# Reading a nanobody interface on a transcriptional repressor

The nanobody studied here covers a helical surface near the N-terminus of its target, where exposed leucines lie among acidic and polar side chains. The target is a transcriptional repressor from Neisseriales, or possibly one domain of it.

Target sequence: MQTLDNLLTYCQNNNIQLTEQQTLLLDIILQSAHPISATELLDALKIHNPKANRMTIHRGLERLTEQSLIHKIQFNNTYSICQHISNHNCQMLVCIKCNNQTEIHSHNLCHSLNRLHQDYQFTVTSPIEITGICNQCNSKQ

Starting nanobody: EVQLVESGGGVVQPGGSLRLSCVASRIDISKSIMAWYRQTPGNQRDWLATIISDSYTRYADSVKGRFTVSRDNAKNTVYLQMNSLRPEDTALYYCRDYRPDYWGQGTLVTVSS

Structure prediction before any mutation:
Amino acid sequence: MQTLDNLLTYCQNNNIQLTEQQTLLLDIILQSAHPISATELLDALKIHNPKANRMTIHRGLERLTEQSLIHKIQFNNTYSICQHISNHNCQMLVCIKCNNQTEIHSHNLCHSLNRLHQDYQFTVTSPIEITGICNQCNSKQ
Amino acid sequence: EVQLVESGGGVVQPGGSLRLSCVASRIDISKSIMAWYRQTPGNQRDWLATIISDSYTRYADSVKGRFTVSRDNAKNTVYLQMNSLRPEDTALYYCRDYRPDYWGQGTLVTVSS
Repeated sequence: MQTLDNLLTYCQNNNIQLTEQQTLLLDIILQSAHPISATELLDALKIHNPKANRMTIHRGLERLTEQSLIHKIQFNNTYSICQHISNHNCQMLVCIKCNNQTEIHSHNLCHSLNRLHQDYQFTVTSPIEITGICNQCNSKQ
Repeated sequence: EVQLVESGGGVVQPGGSLRLSCVASRIDISKSIMAWYRQTPGNQRDWLATIISDSYTRYADSVKGRFTVSRDNAKNTVYLQMNSLRPEDTALYYCRDYRPDYWGQGTLVTVSS
């Protein structure tokens, strides 16, 4: 499980300078039990910084995503902590019923996606998101 | 060149309180993210608390509710208030600055009857 200490140590080791507000955003996302929306993040951040606004949230989320500290989940426009900060591409399994998200690293999927540059002159810049129905939600039928 | 010096350690009885201090030199702690750790012999340093801003602090579950991190920017000092101390809190306590990455030398806390 990812911790604030690990994330801050990673930033220091990689010369990533986060502002105070970006650090707060990162920790709020880390503490969330589920992927969290920009609106929910703004509400949570305003408790600690009443001057926070939607523009600064979007800038912070963009920066944190670019640094691979968080993942944006396109299915519902939410954000989650990157559990494996590494050089490998991430794949995210998102359940459309319960919105649970699982980060995986499939070698075969990573290999296939890396071939897109060669085959279609296309560069993948974000983790692939795979939507479906998790076992728990399937078994409720 | 940057120095972090912890103090305030000592021997206390279970249930007692101590306040640790970490005095920083050659950095401005109001622009730093500071943390406290502890270490028992033969183990890695355990994270305890981080202060991100005057109003935003985080704690490990093992100390939440008993320990409070704070800072005095005028004195360039970070504090760890430790209440309801238990024998398992016996350890060498360190402060850390994440930006830049510096550690203090530690101050020993012993909790025993």

Nothing here is measured: the structures are computed, and every effect on binding is a judgment drawn from the modelled interface. Residues are numbered sequentially along each chain, without an antibody numbering scheme.

At the start, the binder's CDR2 lies across target E20, T23, L24, D27, Q31 and H48, while CDR3 meets target D5, L8, T9, Q12 and L18. Each round is compared with the working design, the best so far.

## Round 1: Y98Q, R99Y and D101L

These CDR3 substitutions make a far poorer predicted binder. In the starting design, binder Y98 hydrogen-bonds to target D5 and rests on L8, R99 bonds to the backbone of target L18, and D101 lies against target Q12. The variant cannot be placed reliably, so its contacts are unknown. Losing the ring at 98 or the charge at 99 could matter, but the effects cannot be separated.

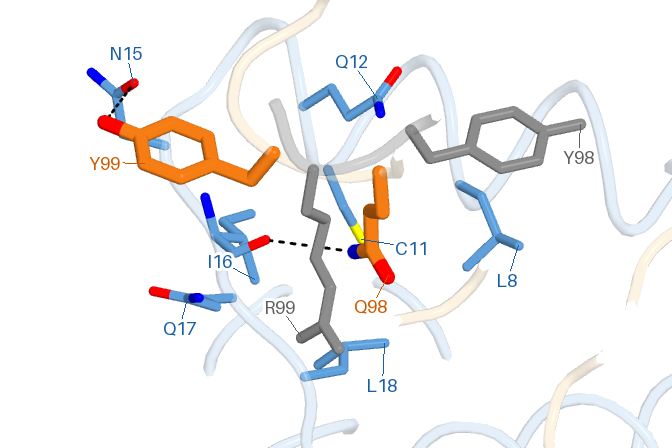
Y98Q and R99Y near target L8, Q12 and L18, with old side chains gray, new ones orange and target residues blue. In every panel, a dashed line is a polar contact in that particular model; the text follows the consensus of the predictions, so the two can differ.

## Round 2: I52N and D101Y

This pair is expected to reduce affinity sharply. Binder I52, in CDR2, sits against target T23 and L24, a patch that plausibly suits isoleucine better than polar asparagine. Tyrosine also adds bulk at 101, beside target Q12. With no dependable pose for the variant, both explanations remain inferences, and the starting design stays.

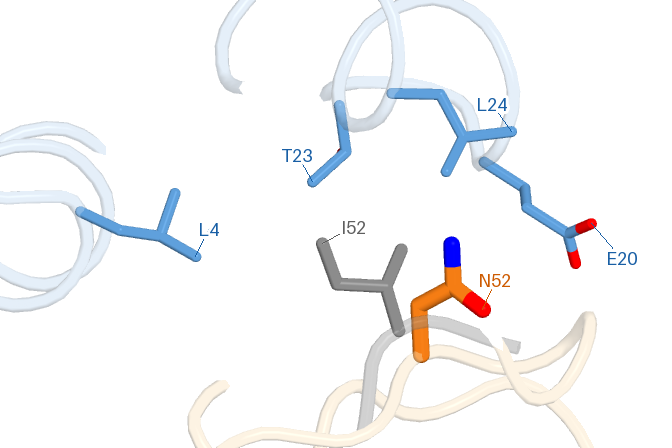
I52N near target T23 and L24, with the variant laid onto the earlier pose.

## Round 3: P100K and D101A

The result is a better predicted binder, and it becomes the working design. Binder P100 has no steady contact, whereas K100 hydrogen-bonds to target Q12 through its backbone. The small A101 only grazes Q12, and the backbones of binder D97 and Y98 now bond to that glutamine too, although I33 loses its packing on target L8. Removing the aspartate or the rigid proline may let CDR3 settle around Q12.

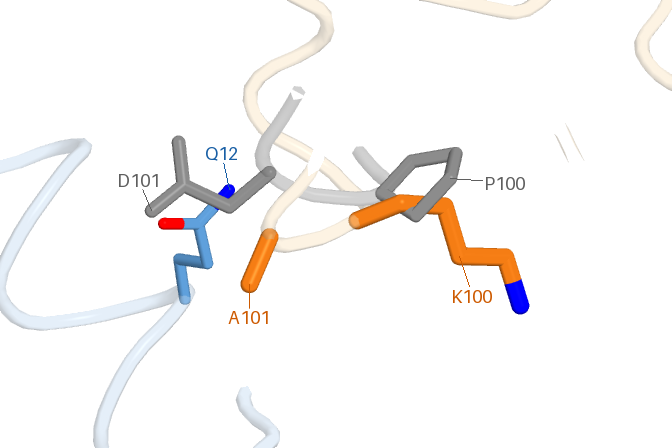
P100K and D101A beside target Q12.

## Round 4: T50H, S55T and R58A

Together, these CDR2 substitutions are expected to enhance affinity, and all are carried forward. Binder T50 scarcely reaches the target, but H50 packs against target L4 and D27 and hydrogen-bonds to D27. T55 forms backbone-mediated hydrogen bonds with target H48, which S55 only brushes. A58 still touches target Q31 but gives up arginine's hydrogen bond to it and the salt bridge to D27.

Binder I52 and Y56 extend their packing, while I33, Y37 and W47 lose some. Histidine may be taking over as a partner for D27, though no single substitution can claim the gain.

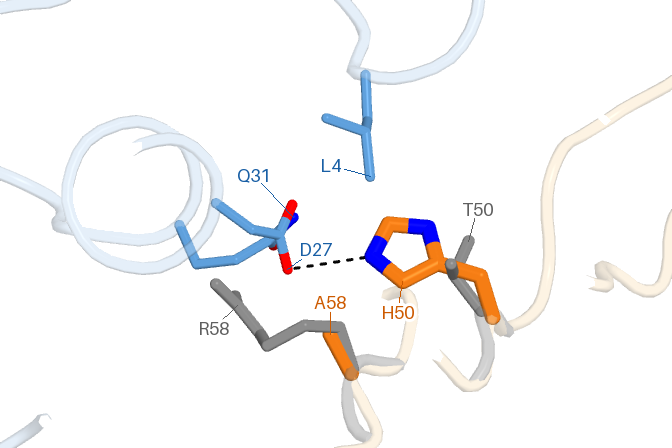
T50H and R58A near target L4, D27 and Q31, with the old binder laid onto the new pose.

## Round 5: Y56M, A58V and Y98H

Predicted affinity falls steeply with this combination, which is discarded. Binder Y56 spans target L24, D27, I28 and H48 and hydrogen-bonds to D27, while Y98 covers target L4, D5 and L8. Methionine offers neither a flat ring nor a hydroxyl, histidine is smaller than tyrosine, and valine adds bulk beside target Q31. No reliable pose emerges to show which matters.

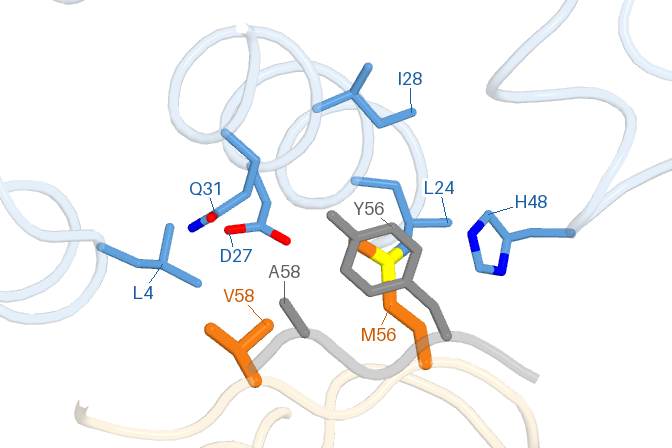
Y56M and A58V near target L24, D27, I28, Q31 and H48.

## Round 6: T55I, Y56S and Y98I

This variant is a much poorer predicted binder and is set aside. Binder I55 leans on target H48 without threonine's hydrogen bonds. S56 still bonds to target D27 but loses all the packing of the ring, and I98 keeps target D5 and L8 but not L4. The pose shifts, restoring some CDR1 and framework contacts while breaking the salt bridge from binder R96 to target D5. A bond to D27 alone appears insufficient to make up for these losses.

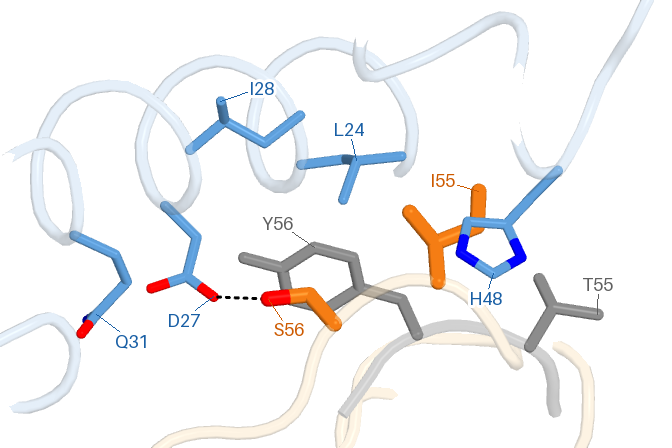
T55I and Y56S near target L24, D27, I28 and H48.

## Round 7: I33M, R96I and R99S

A large drop in affinity is expected here, so the working design stands. Binder I33, in CDR1, and R99 touch the target only lightly, whereas R96 forms a salt bridge with target D5. The variant has no trustworthy pose. Removing both arginines from a loop facing an aspartate is a plausible cause, though methionine may also contribute.

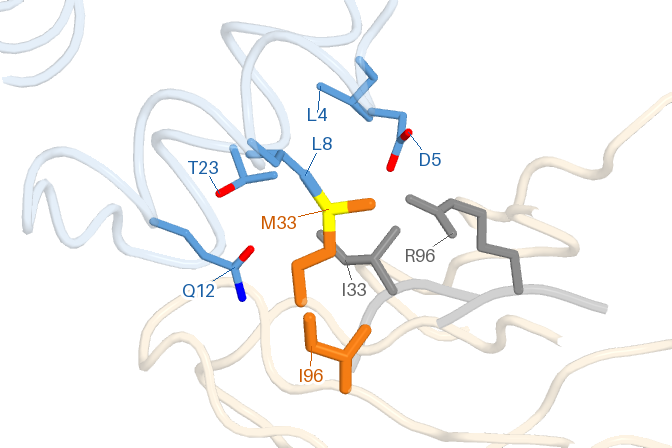
I33M and R96I near target L4, D5, L8 and T23.

## Round 8: Y56F and Y98F

The double substitution gives a far poorer predicted binder and is not kept. Phenylalanine preserves each ring and removes only the hydroxyl, yet the binder can no longer be placed with confidence. Binder Y56 hydrogen-bonds to target D27 and Y98 lies against target D5, so polar ring tips may suit these acidic neighbors.

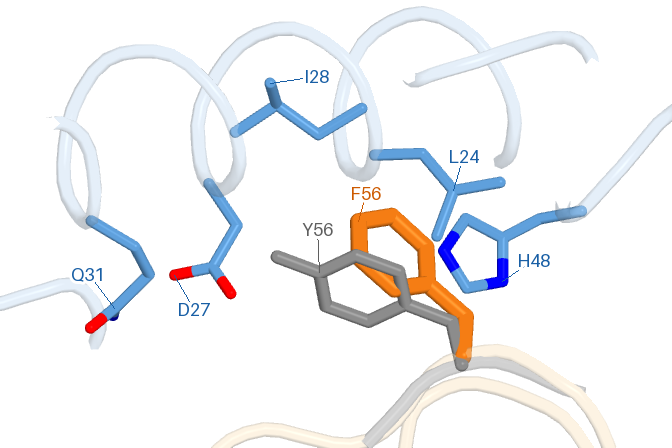
Y56F near target L24, D27, I28 and H48, with the variant laid onto the earlier pose.

## Round 9: Y56F, Y98F and R99L

Again the substitutions are expected to reduce affinity greatly, and the working design is unchanged. Leucine replaces an arginine that only skims target Q12, and the pose remains undetermined. Because the phenylalanine pair already causes a large loss, this says little about binder position 99 itself.

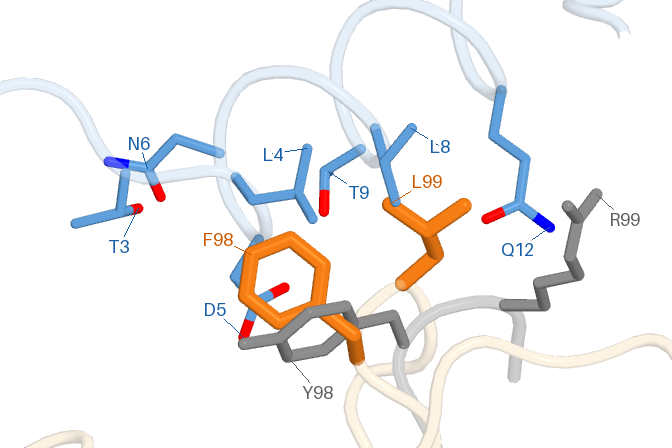
Y98F and R99L near target D5, L8, T9 and Q12, with the variant laid onto the earlier pose.

## Round 10: I33T and Y98H

This design is a poorer predicted binder and is dropped. Binder T33 packs against target L8, which I33 hardly touches. H98 keeps L8 and reaches target Q12, but leaves L4 and D5. The new contacts may not repay the loss of tyrosine's coverage at the start of that helix.

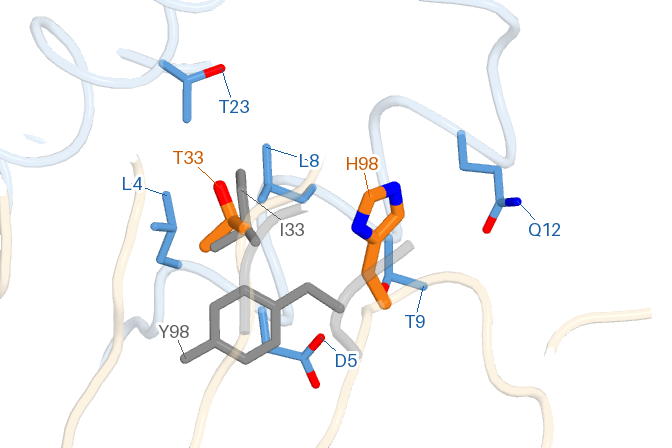
I33T and Y98H near target L4, D5, L8 and Q12.

## Round 11: S53G, D54E and K100P

These substitutions are expected to enhance affinity, and the variant becomes the working design. Their own contacts do not explain why. Binder position 53 only grazes target E20 before and after, and positions 54 and 100 hold no steady contact.

The differences lie elsewhere. Binder R99 now packs against target L8 and T9, forms a salt bridge with D5, and hydrogen-bonds to T9, Q12 and the D5 backbone. Meanwhile binder Y37 loses its bond to D5, I52 leaves L4, and T55 loses a backbone bond to H48. The restored proline may help position its neighbor R99. Its return also suggests that lysine at 100 is dispensable.

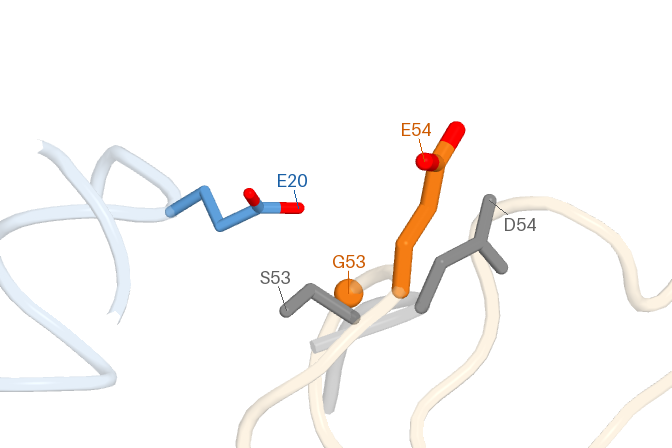
S53G and D54E near target E20.

## Round 12: H50I and G53A

The pair makes a much poorer predicted binder, with no credible pose, and is rejected. Binder H50 packs against target L4 and hydrogen-bonds to D27, a bond that isoleucine's side chain cannot make. That is a likely cost, although the added methyl at 53, near target E20, cannot be excluded.

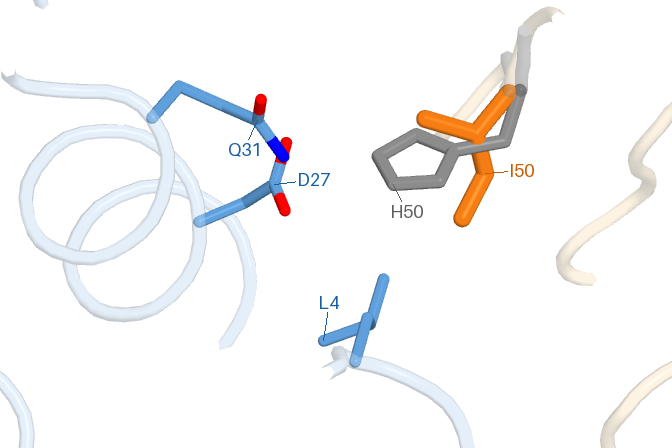
H50I near target L4, D27 and Q31, with the variant laid onto the earlier pose.

## Round 13: I52R, G53N and R99K

Affinity is predicted to fall a long way, and none of these substitutions is retained. Arginine puts a long, charged chain where binder I52 fits against target T23, L24 and D27, and asparagine adds bulk near target E20. Lysine keeps the charge at 99 but lacks arginine's broad hydrogen-bonding group. The pose is too uncertain to apportion the loss.

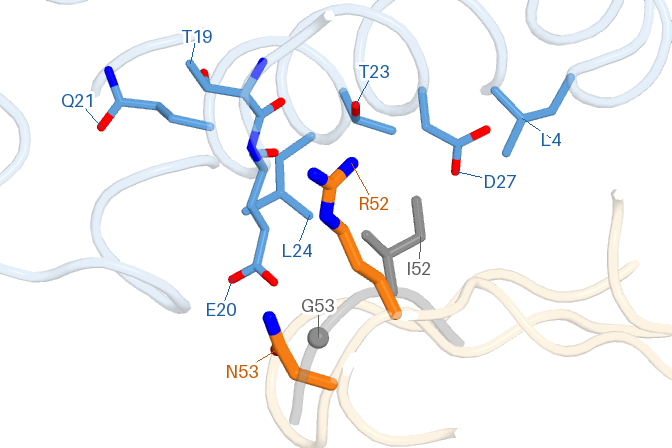
I52R and G53N near target E20, T23, L24 and D27, with the variant laid onto the earlier pose.

## Round 14: Y56F and R99K

Although both substitutions are conservative, they yield a far poorer predicted binder, and the working design holds. Binder F56 retains all of tyrosine's packing but loses the hydrogen bond to target D27. K99 abandons the network with target D5, L8, T9 and Q12, and merely brushes L18. Ring shape and positive charge together appear insufficient without the original hydrogen-bonding groups.

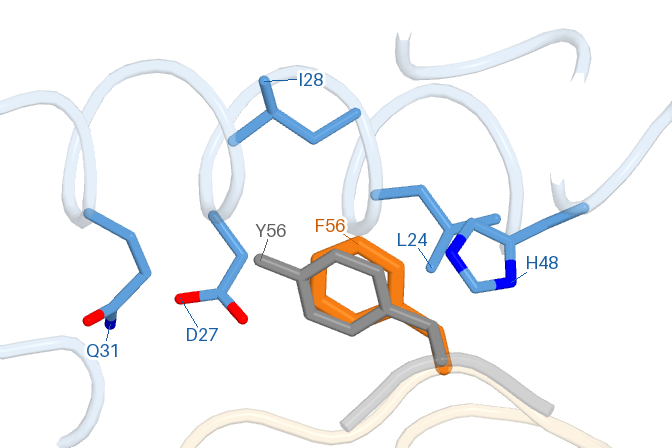
Y56F near target L24, D27, I28 and H48.

## Round 15: Y56H and Y98F

This combination is expected to reduce affinity and is not adopted. Binder H56 keeps the hydrogen bond to target D27 and adds bonds to H48, but no longer reaches I28. F98 stays on target L4 and L8 but loses D5, and binder I52 loses target T23. The decline is milder than in the variants containing F56, which is consistent with a benefit from bonding to D27, though other residues differ too.

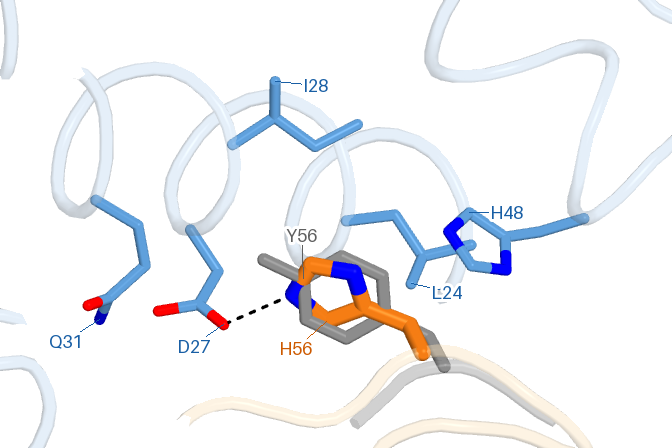
Y56H near target L24, D27, I28 and H48.

## What this target wants from a binder

The best design overall comes from round 11 and is a far better predicted binder than the start, with a confidently modelled interface. It carries T50H, S53G, D54E, S55T, R58A and D101A.

Final nanobody: EVQLVESGGGVVQPGGSLRLSCVASRIDISKSIMAWYRQTPGNQRDWLAHIIGETYTAYADSVKGRFTVSRDNAKNTVYLQMNSLRPEDTALYYCRDYRPAYWGQGTLVTVSS

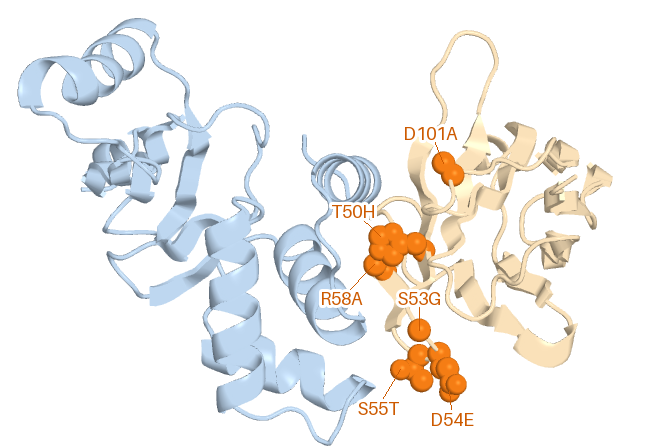
The whole final complex, with the target pale blue, the binder pale orange and the side chains that differ from the start as orange spheres.

The predictions favor a binder that supplies partners for target D5 and D27 while covering the neighboring leucines. In CDR2, this means histidine at 50 and tyrosine at 56, which both pack and hydrogen-bond to D27, with nonpolar isoleucine at 52 against target T23 and L24. Threonine at 55 bonds to target H48, and alanine at 58 suffices against target Q31.

In CDR3, the predictions favor arginine at 96 and 99 to pair with target D5, with R99 also bonding to T9 and Q12. Tyrosine at 98 covers target L4, D5 and L8, and a small residue at 101 appears suitable.

The changes to avoid are replacing either tyrosine, even with another ring, putting a polar or charged residue at 52, removing the hydrogen-bonding group at 50, and giving up either arginine, even for lysine at 99. Because the substitutions all come in groups, these preferences are inferences from combinations.